Biochemist: The starting design is an 84-residue minibinder against a bacterial luciferase domain-containing protein.

The target sequence is MSVKGAQVRITQSVTSWAGVTVQPHRFGGVEYVIGKREVGHIHGDHMVDIPFPKKVRDVLVAEGRAQPHHLLPETGWISFYLWQEEDVENAIALFRESYKIAQKQKSKSLEV

The binder starts as SKEEEYKALLKAYEKEMKNGKTPKEKKKRLAKAAKKISPDLGDLVDQWFEGVDPDDDEAMDEQLSDFGKFLKRTIKELKKELNQ

Modelled complex:
Amino acid sequence: MSVKGAQVRITQSVTSWAGVTVQPHRFGGVEYVIGKREVGHIHGDHMVDIPFPKKVRDVLVAEGRAQPHHLLPETGWISFYLWQEEDVENAIALFRESYKIAQKQKSKSLEV
Amino acid sequence: SKEEEYKALLKAYEKEMKNGKTPKEKKKRLAKAAKKISPDLGDLVDQWFEGVDPDDDEAMDEQLSDFGKFLKRTIKELKKELNQ
């Protein structure tokens, strides 16, 4: 399972969002962060792992958009595997949902 | 050993769960204790809570409770490996 060039394409899209930076992730991957909040990370061209509040994760899994993280199924982490070309855009959409939630968490701390 | 590290983390977890501190403060102190035990346990705690709103006490308490169950289960699994 992989989609050639997915890591480069996803990185280009996700890092174009305001405040997002990229840093190394273990095993040759990269992770996308906003401040200290991880938006998610990608392992080569194979798959992405993305953290969500647990209720949001449950909805995504029920909709068939992702699977629970196979190592951390007790958390709000999802795993999404890249099998075909349309999966690249689907992964970007999942990263964007995590990004929107991360922005809400940051703006809440600014509204005192 | 791995088993000893997890037992140390469970003791730190139980200490933090006894007090009336907020869930956010409990997680902060747990993460600090885990990092002192090993970098891998520090990373595990950080990852376990990633995505959870730190100011949502109900969600944080749920994740804290589930972490304790995970530690106890993991220690049992590590003990089984030694007895094989």
């Amino acid at each position: 399972m992989s989609v050639k060039g997915a890591q480069v394409r996803i990185t280009q899209s996700v890092t174009s969002w305001a405040g997002v930076t990229v840093q190394p992730h273990r095993f040759g991957g990269v992770e996308y962060v906003i401040g200290k909040r991880e938006v998610g990370h990608i392992h080569g061209d194979h798959m992405v792992d993305i953290p969500f509040p647990k209720k949001v994760r449950d909805v995504l899994v029920a909709e068939g958009r992702a699977q629970p993280h196979h190592l951390l199924p007790e958390t709000g982490w999802i795993s999404f595997y890249l099998w075909q070309e349309e999966d690249v855009e689907n992964a970007i959409a999942l990263f964007r949902e995590s990004y929107k939630i991360a922005q809400k968490q940051k703006s809440k701390s600014l509204e005192v | 050993s791995k088993e000893e590290e997890y037992k140390a983390l469970l003791k730190a977890y139980e200490k933090e769960m006894k007090n009336g501190k907020t869930p956010k403060e409990k997680k902060k102190r747990l993460a600090k204790a885990a990092k002192k035990i090993s970098p891998d346990l520090g990373d595990l705690v950080d990852q376990w809570f990633e995505g959870v709103d730190p100011d949502d006490d109900e969600a944080m308490d749920e994740q804290l409770s589930d972490f304790g169950k995970f530690l106890k289960r993991t220690i049992k699994e590590l003990k089984k490996e030694l007895n094989q």

How does it sit?

Structural biologist: It uses its third and fourth helices and the loop between them. On helix 3, Q47 lies against the target's L72 and W77, W48 against L72, E74 and T75, and E50 against E38, P51 and W77. The binder's D53 forms a salt bridge with the target's K108, its E62 and D66 with K54, and its R73 with E74. These structures and all the binding effects we discuss are computed, so however plausible, they are not measurements.

Biochemist: Round one is V52Y, at a binder loop valine that only grazes the target's Q105. What happens?

Structural biologist: Predicted binding is greatly reduced, and the variant has no reliable placement on the target. The loop may lack room for an aromatic ring, though the contacts don't settle it. The starting design remains the baseline, our best so far.

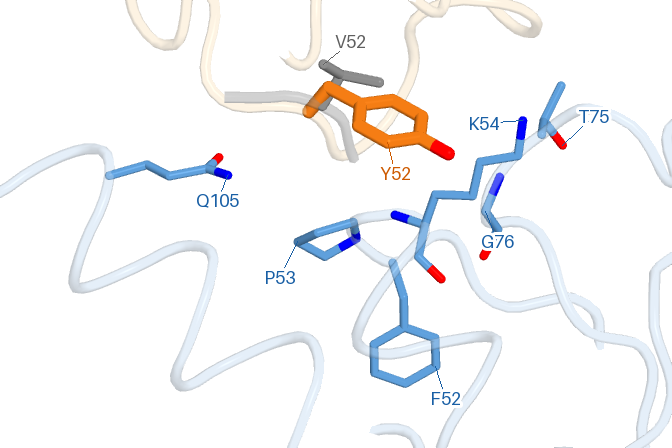
V52Y overlaid on the baseline's pose near the target's F52, P53 and Q105, with the old side chain gray, the new one orange and target residues blue. Throughout, dashed lines are the polar contacts of just the one model drawn; the text goes by what most predictions agree on, which may be fewer bonds.

Biochemist: What about D66F, which replaces a helix 4 aspartate paired with the target's K54?

Structural biologist: It is predicted to be very harmful here, and is dropped. Phenylalanine cannot keep the charge pair, but with no trustworthy pose, I can't say that this is the cause.

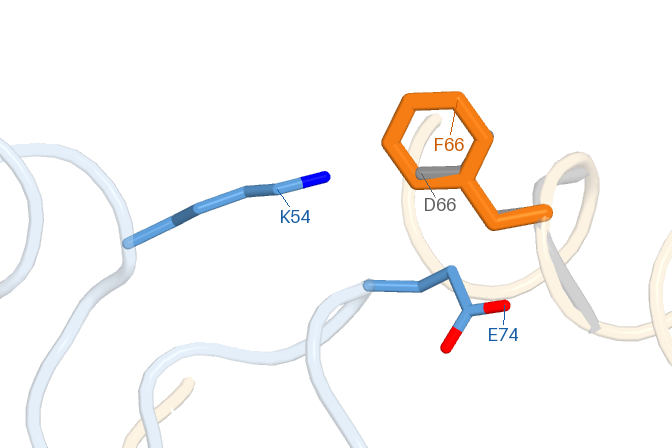
D66F overlaid on the baseline's pose, with the target's K54 and E74.

Biochemist: Also on helix 4, R73 makes a salt bridge with the target's E74. How does R73M fare?

Structural biologist: That variant is expected to be a much weaker binder, and its position is uncertain. Methionine offers length without charge, so the attraction to E74 probably matters. We keep arginine.

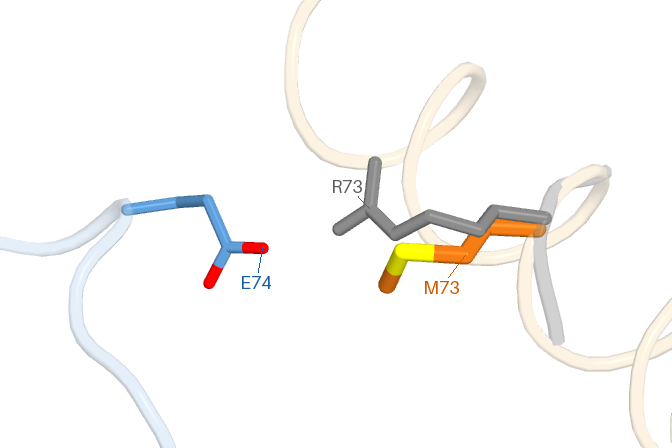
R73M overlaid on the baseline's pose beside the target's E74.

Biochemist: Next is L44M + G51N + D53E + R73V. The binder's L44 brushes the target's L72, and its G51 lies lightly against R37, P51, F52, P53 and Q105. D53 touches Q105 and pairs with K108, while R73 pairs with E74.

Structural biologist: The set is predicted to diminish binding sharply, leaving no dependable pose. Losing R73 is a plausible contributor, given the previous round, but the swaps can't be separated. None is kept.

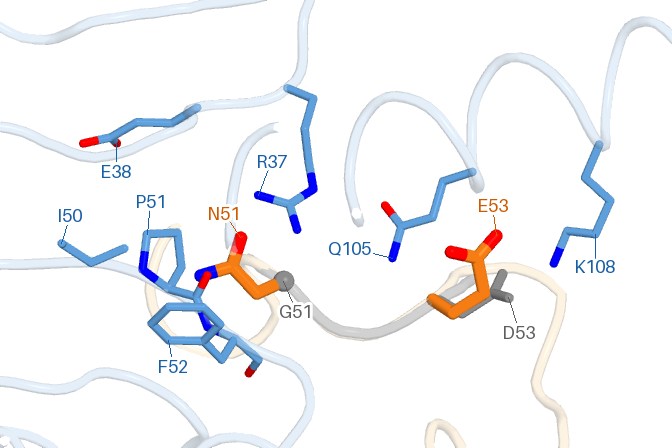
G51N and D53E overlaid on the baseline's pose, with target residues including R37, P51, F52, Q105 and K108.

Biochemist: The binder's E50 hydrogen-bonds to the backbone of the target's E38 and rests against E38, P51 and W77. What does E50L do?

Structural biologist: Predicted binding is improved, so this becomes the baseline. Leucine gives up the hydrogen bond, keeps the packing and adds the target's R37, while the binder's Q47 slips off L72. Proline and tryptophan offer a largely nonpolar surface, which likely suits leucine better than a carboxylate, especially with the acidic E38 next door.

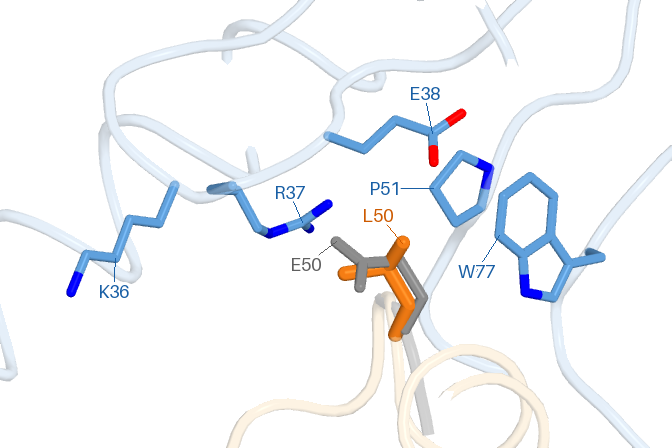
E50L among the target's K36, R37, E38, P51 and W77.

Biochemist: And L50M, replacing that leucine against the target's R37, E38, P51 and W77?

Structural biologist: It is predicted to boost binding further, and M50 is carried forward. It has the same packing partners, and its backbone now hydrogen-bonds to R37. An unbranched, flexible side chain may fit the patch while letting the main chain settle closer.

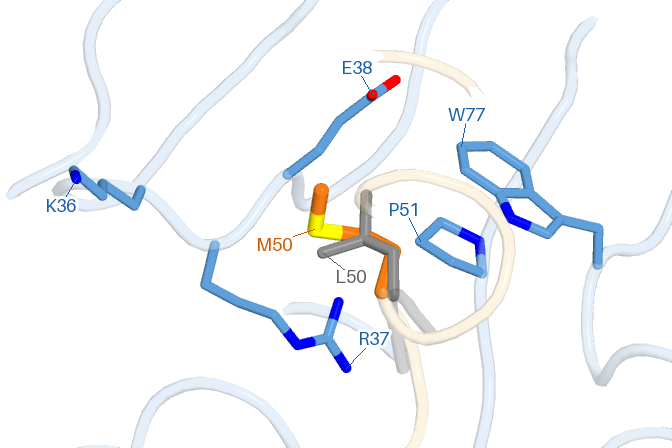
L50M with the target's K36, R37, E38, P51 and W77.

Biochemist: In this baseline, the backbone of the binder's G51 hydrogen-bonds to the target's Q105. What comes of G51D?

Structural biologist: A much weaker binder is expected, with no convincing docking, so glycine stays. Glycine fits tight spaces and allows backbone angles that other residues resist, and either property could matter at this turn out of helix 3.

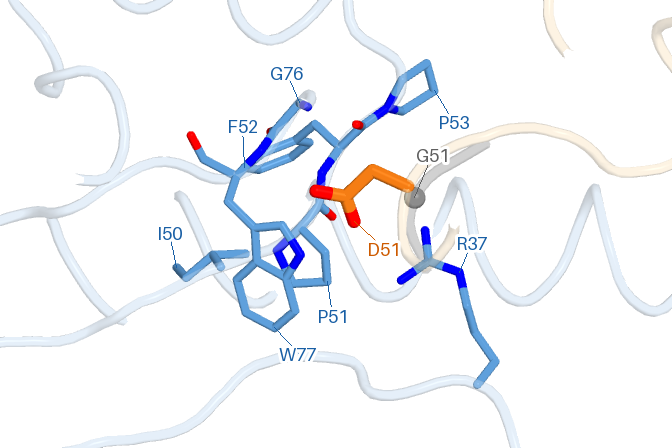
G51D overlaid on the baseline's pose, with target residues including R37, P51, F52, P53 and W77.

Biochemist: Then M50Q. The methionine has its backbone bond to the target's R37 and lies against R37, E38, P51 and W77.

Structural biologist: Predicted binding is reduced, and the baseline holds. Glutamine still touches P51 and W77 and bonds to the E38 backbone, as glutamate did, but it loses R37. The binder's Q47 returns to L72. Since glutamine is uncharged and about methionine's length, the position seems to prefer nonpolar character.

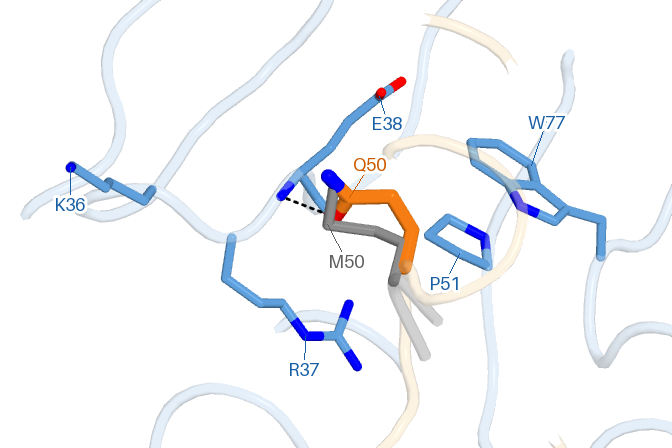
M50Q beside the target's K36, R37, E38, P51 and W77.

Biochemist: How about G51M, at the glycine whose backbone bonds to the target's Q105?

Structural biologist: It is predicted to be strongly harmful and is set aside. The new side chain packs against the target's R37, P51, F52 and P53, and the binder's Q47 regains L72. But the bond to Q105 goes, the binder's M50 loses hold of R37, and its D53 no longer touches Q105. The added bulk appears to push its neighbors out of place.

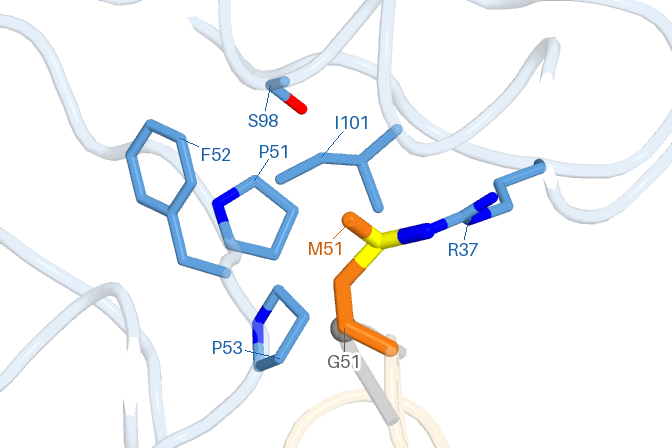
G51M with target residues including R37, P51, F52 and P53.

Biochemist: Now W48M + M50Q + D53Y + P54N. The binder's W48 covers the target's L72, E74 and T75, and M50 sits on the patch from R37 to W77. D53 touches Q105 and pairs with K108, and P54 has no lasting contact.

Structural biologist: Predicted binding is severely reduced, and no clear pose emerges. M50Q is unfavorable even alone, and shrinking the tryptophan or removing the aspartate's charge could add to that, in unknown shares. The baseline stands.

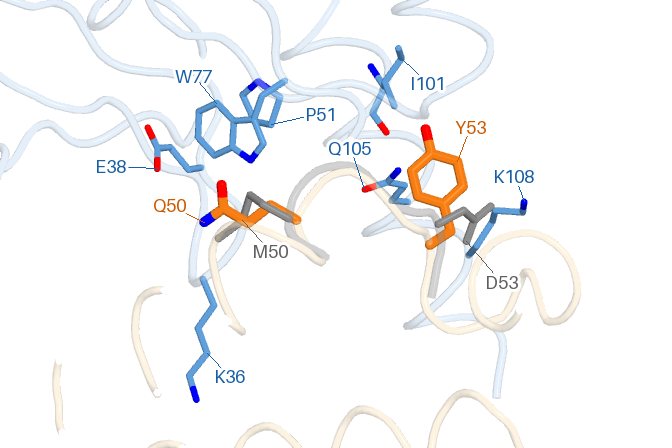
M50Q and D53Y overlaid on the baseline's pose, with target residues including E38, P51, W77, Q105 and K108.

Biochemist: D66F comes up again, now with M50 present. The aspartate still pairs with the target's K54.

Structural biologist: This time it is predicted to be harmless, though with no clear gain we keep D66. The ring lies against the target's K54 and E74, perhaps using their hydrocarbon stems. A better fit at binder position 50 may make the salt bridge dispensable. The same swap can fare very differently in different backgrounds.

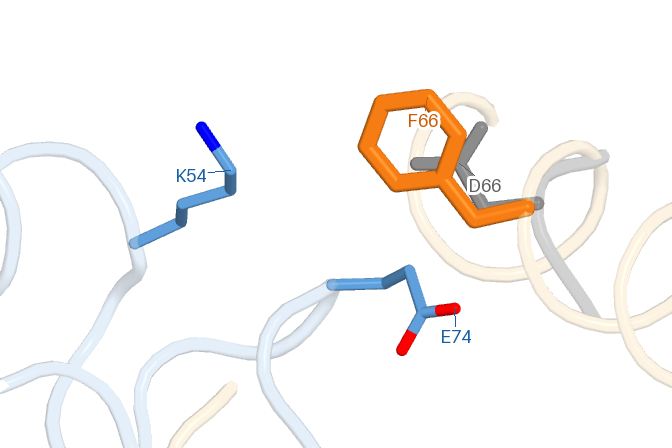
D66F next to the target's K54 and E74.

Biochemist: What of M50N + G51M + D55Q + Q63T? The binder's M50 holds the target's R37, E38, P51 and W77, and G51 bonds to Q105. D55 skims K108 and S109, and Q63 skims K54, E74 and T75.

Structural biologist: Together they are predicted to diminish binding greatly, with no settled pose, and are discarded. G51M alone carries a large penalty, and a short, polar asparagine probably fits position 50 poorly. We learn little about the other swaps.

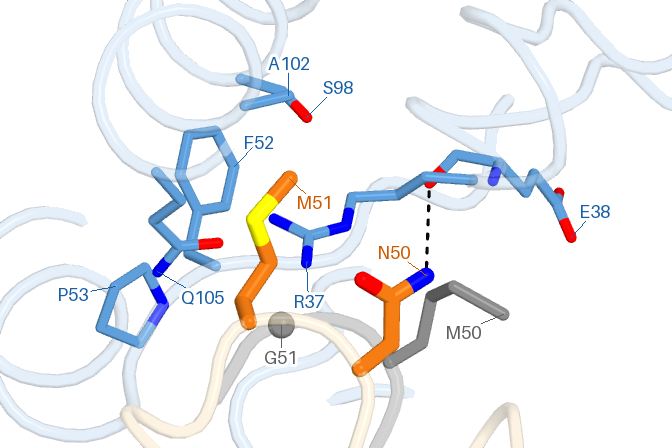
G51M and M50N with target residues including R37, E38, F52, P53 and Q105.

Biochemist: And G51L, again at the glycine bonded to the target's Q105?

Structural biologist: We expect a far weaker binder, so G51 remains. Leucine contacts the target's R37, P51, F52 and P53, and the binder's Q47 and F70 both reach L72. Yet the Q105 bond is lost, and M50 comes away from R37 and E38. As with G51M, new packing seems to come at the expense of the binder's position 50.

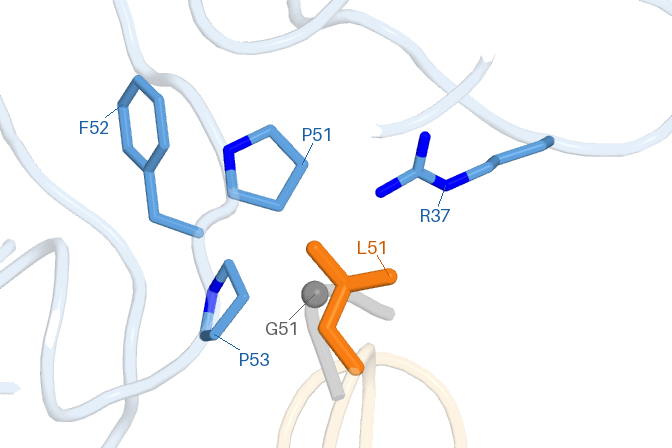
G51L against the target's R37, P51, F52 and P53.

Biochemist: The next round has G51S + D53L + E62D + R73Q. Beforehand, the binder's G51 bonds to the target's Q105, D53 touches Q105 and pairs with K108, E62 only just reaches K54, and R73 pairs with E74.

Structural biologist: The combination is predicted to be harmful, and we pass on it. Serine bonds to the target's G76 backbone and touches G76 and W77, leucine rests on the target's P53 and I101, and the binder's Q47 regains L72. Neither D62 nor Q73 keeps a stable contact. The new packing may not repay the lost salt bridges and Q105 bond, but no single swap can be blamed.

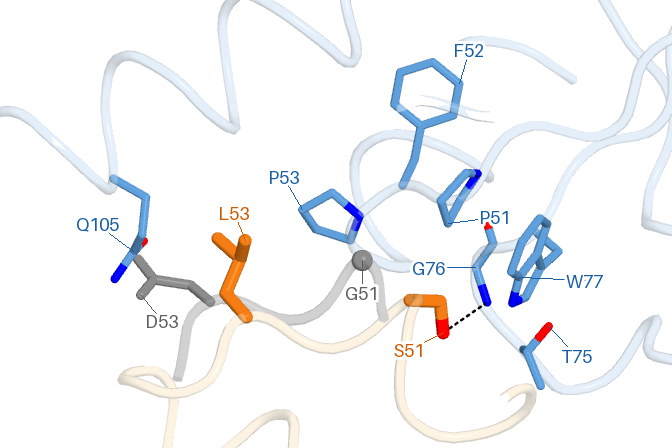
G51S and D53L with target residues including P53, G76, W77 and Q105.

Biochemist: What does Q63A do? That helix 4 glutamine makes only glancing contact with the target's K54, E74 and T75.

Structural biologist: Predicted binding is essentially unchanged, and so is the baseline. Alanine has no persistent target contact, and the binder's Q47 picks up L72. The glutamine seems to contribute little.

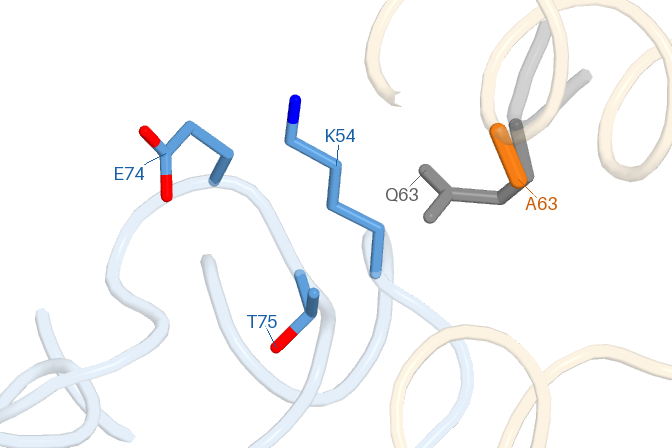
Q63A near the target's K54, E74 and T75.

Biochemist: And M50A, at the methionine lying on the target's R37, E38, P51 and W77?

Structural biologist: It is predicted to be very harmful, with no credible placement, so methionine stays. Alanine is nonpolar and suits a helix, but is probably too short to cover this patch.

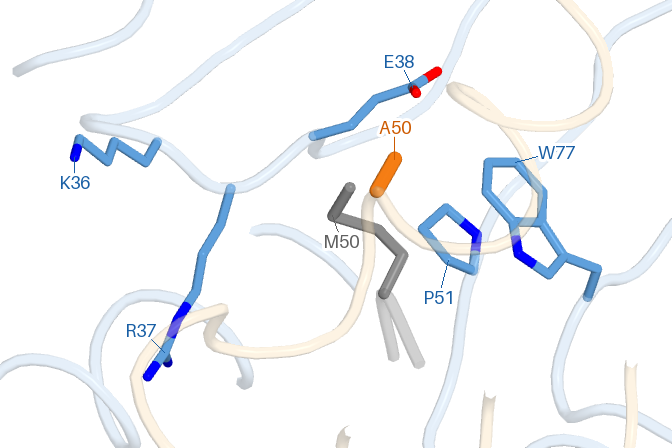
M50A overlaid on the baseline's pose, with the target's K36, R37, E38, P51 and W77.

Biochemist: Then Q47M + Q63A + F70W + E81K. The binder's Q47 has a backbone hydrogen bond to the target's W77. Q63 grazes K54, E74 and T75, F70 grazes E74, and E81 has no regular contact.

Structural biologist: The result is expected to be a stronger binder and becomes the baseline. M47 keeps the backbone bond and packs against the target's H69, L72 and W77. W70 still only grazes E74, A63 and K81 make no lasting contact, and the binder's D53 lets go of Q105. Methionine against leucine and aromatic rings is an appealing explanation, but Q47M is never tried alone, so the credit belongs to the set.

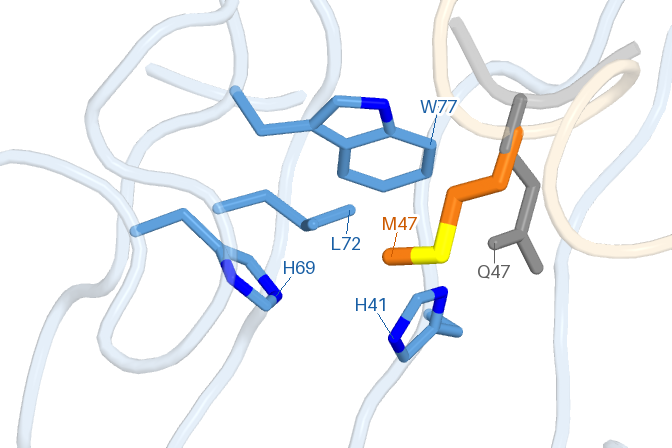
Q47M among the target's H41, H69, L72 and W77.

Biochemist: Which design is best overall?

Structural biologist: That one, which is the start with Q47M + E50M + Q63A + F70W + E81K. Its predicted binding is greatly improved over the start, and its interface is modelled with confidence.

Its sequence is SKEEEYKALLKAYEKEMKNGKTPKEKKKRLAKAAKKISPDLGDLVDMWFMGVDPDDDEAMDEALSDFGKWLKRTIKELKKKLNQ

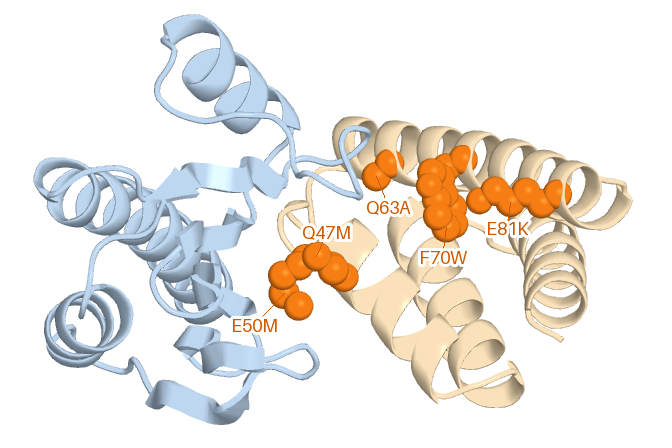
The whole final complex, with the target pale blue, the binder pale orange and side chains that differ from the start as orange spheres.

Biochemist: So what does this target want from a binder?

Structural biologist: The predictions favor a nonpolar center on helix 3. Binder position 50 gives the clearest evidence: it needs a sizeable nonpolar side chain against the target's R37, E38, P51 and W77, with methionine ahead of leucine. M47 and W48 extend that surface over the target's L72, and the backbones of M47 and M50 bond to W77 and R37, though neither 47 nor 48 is varied alone.

Around that center, they favor complementary charges, with the best support for the binder's R73 opposite the target's E74. The binder's D53 pairs with K108, its E62 and D66 with K54, and its D40 and D43 with R26. Of those acids, only D66 is swapped alone, and it appears replaceable once M50 is present.

Avoid polar or tiny side chains at binder position 50, tyrosine at 52 and loss of the charge at 73. Keep glycine at 51, where bulky replacements gain contacts of their own but disturb the methionine next door.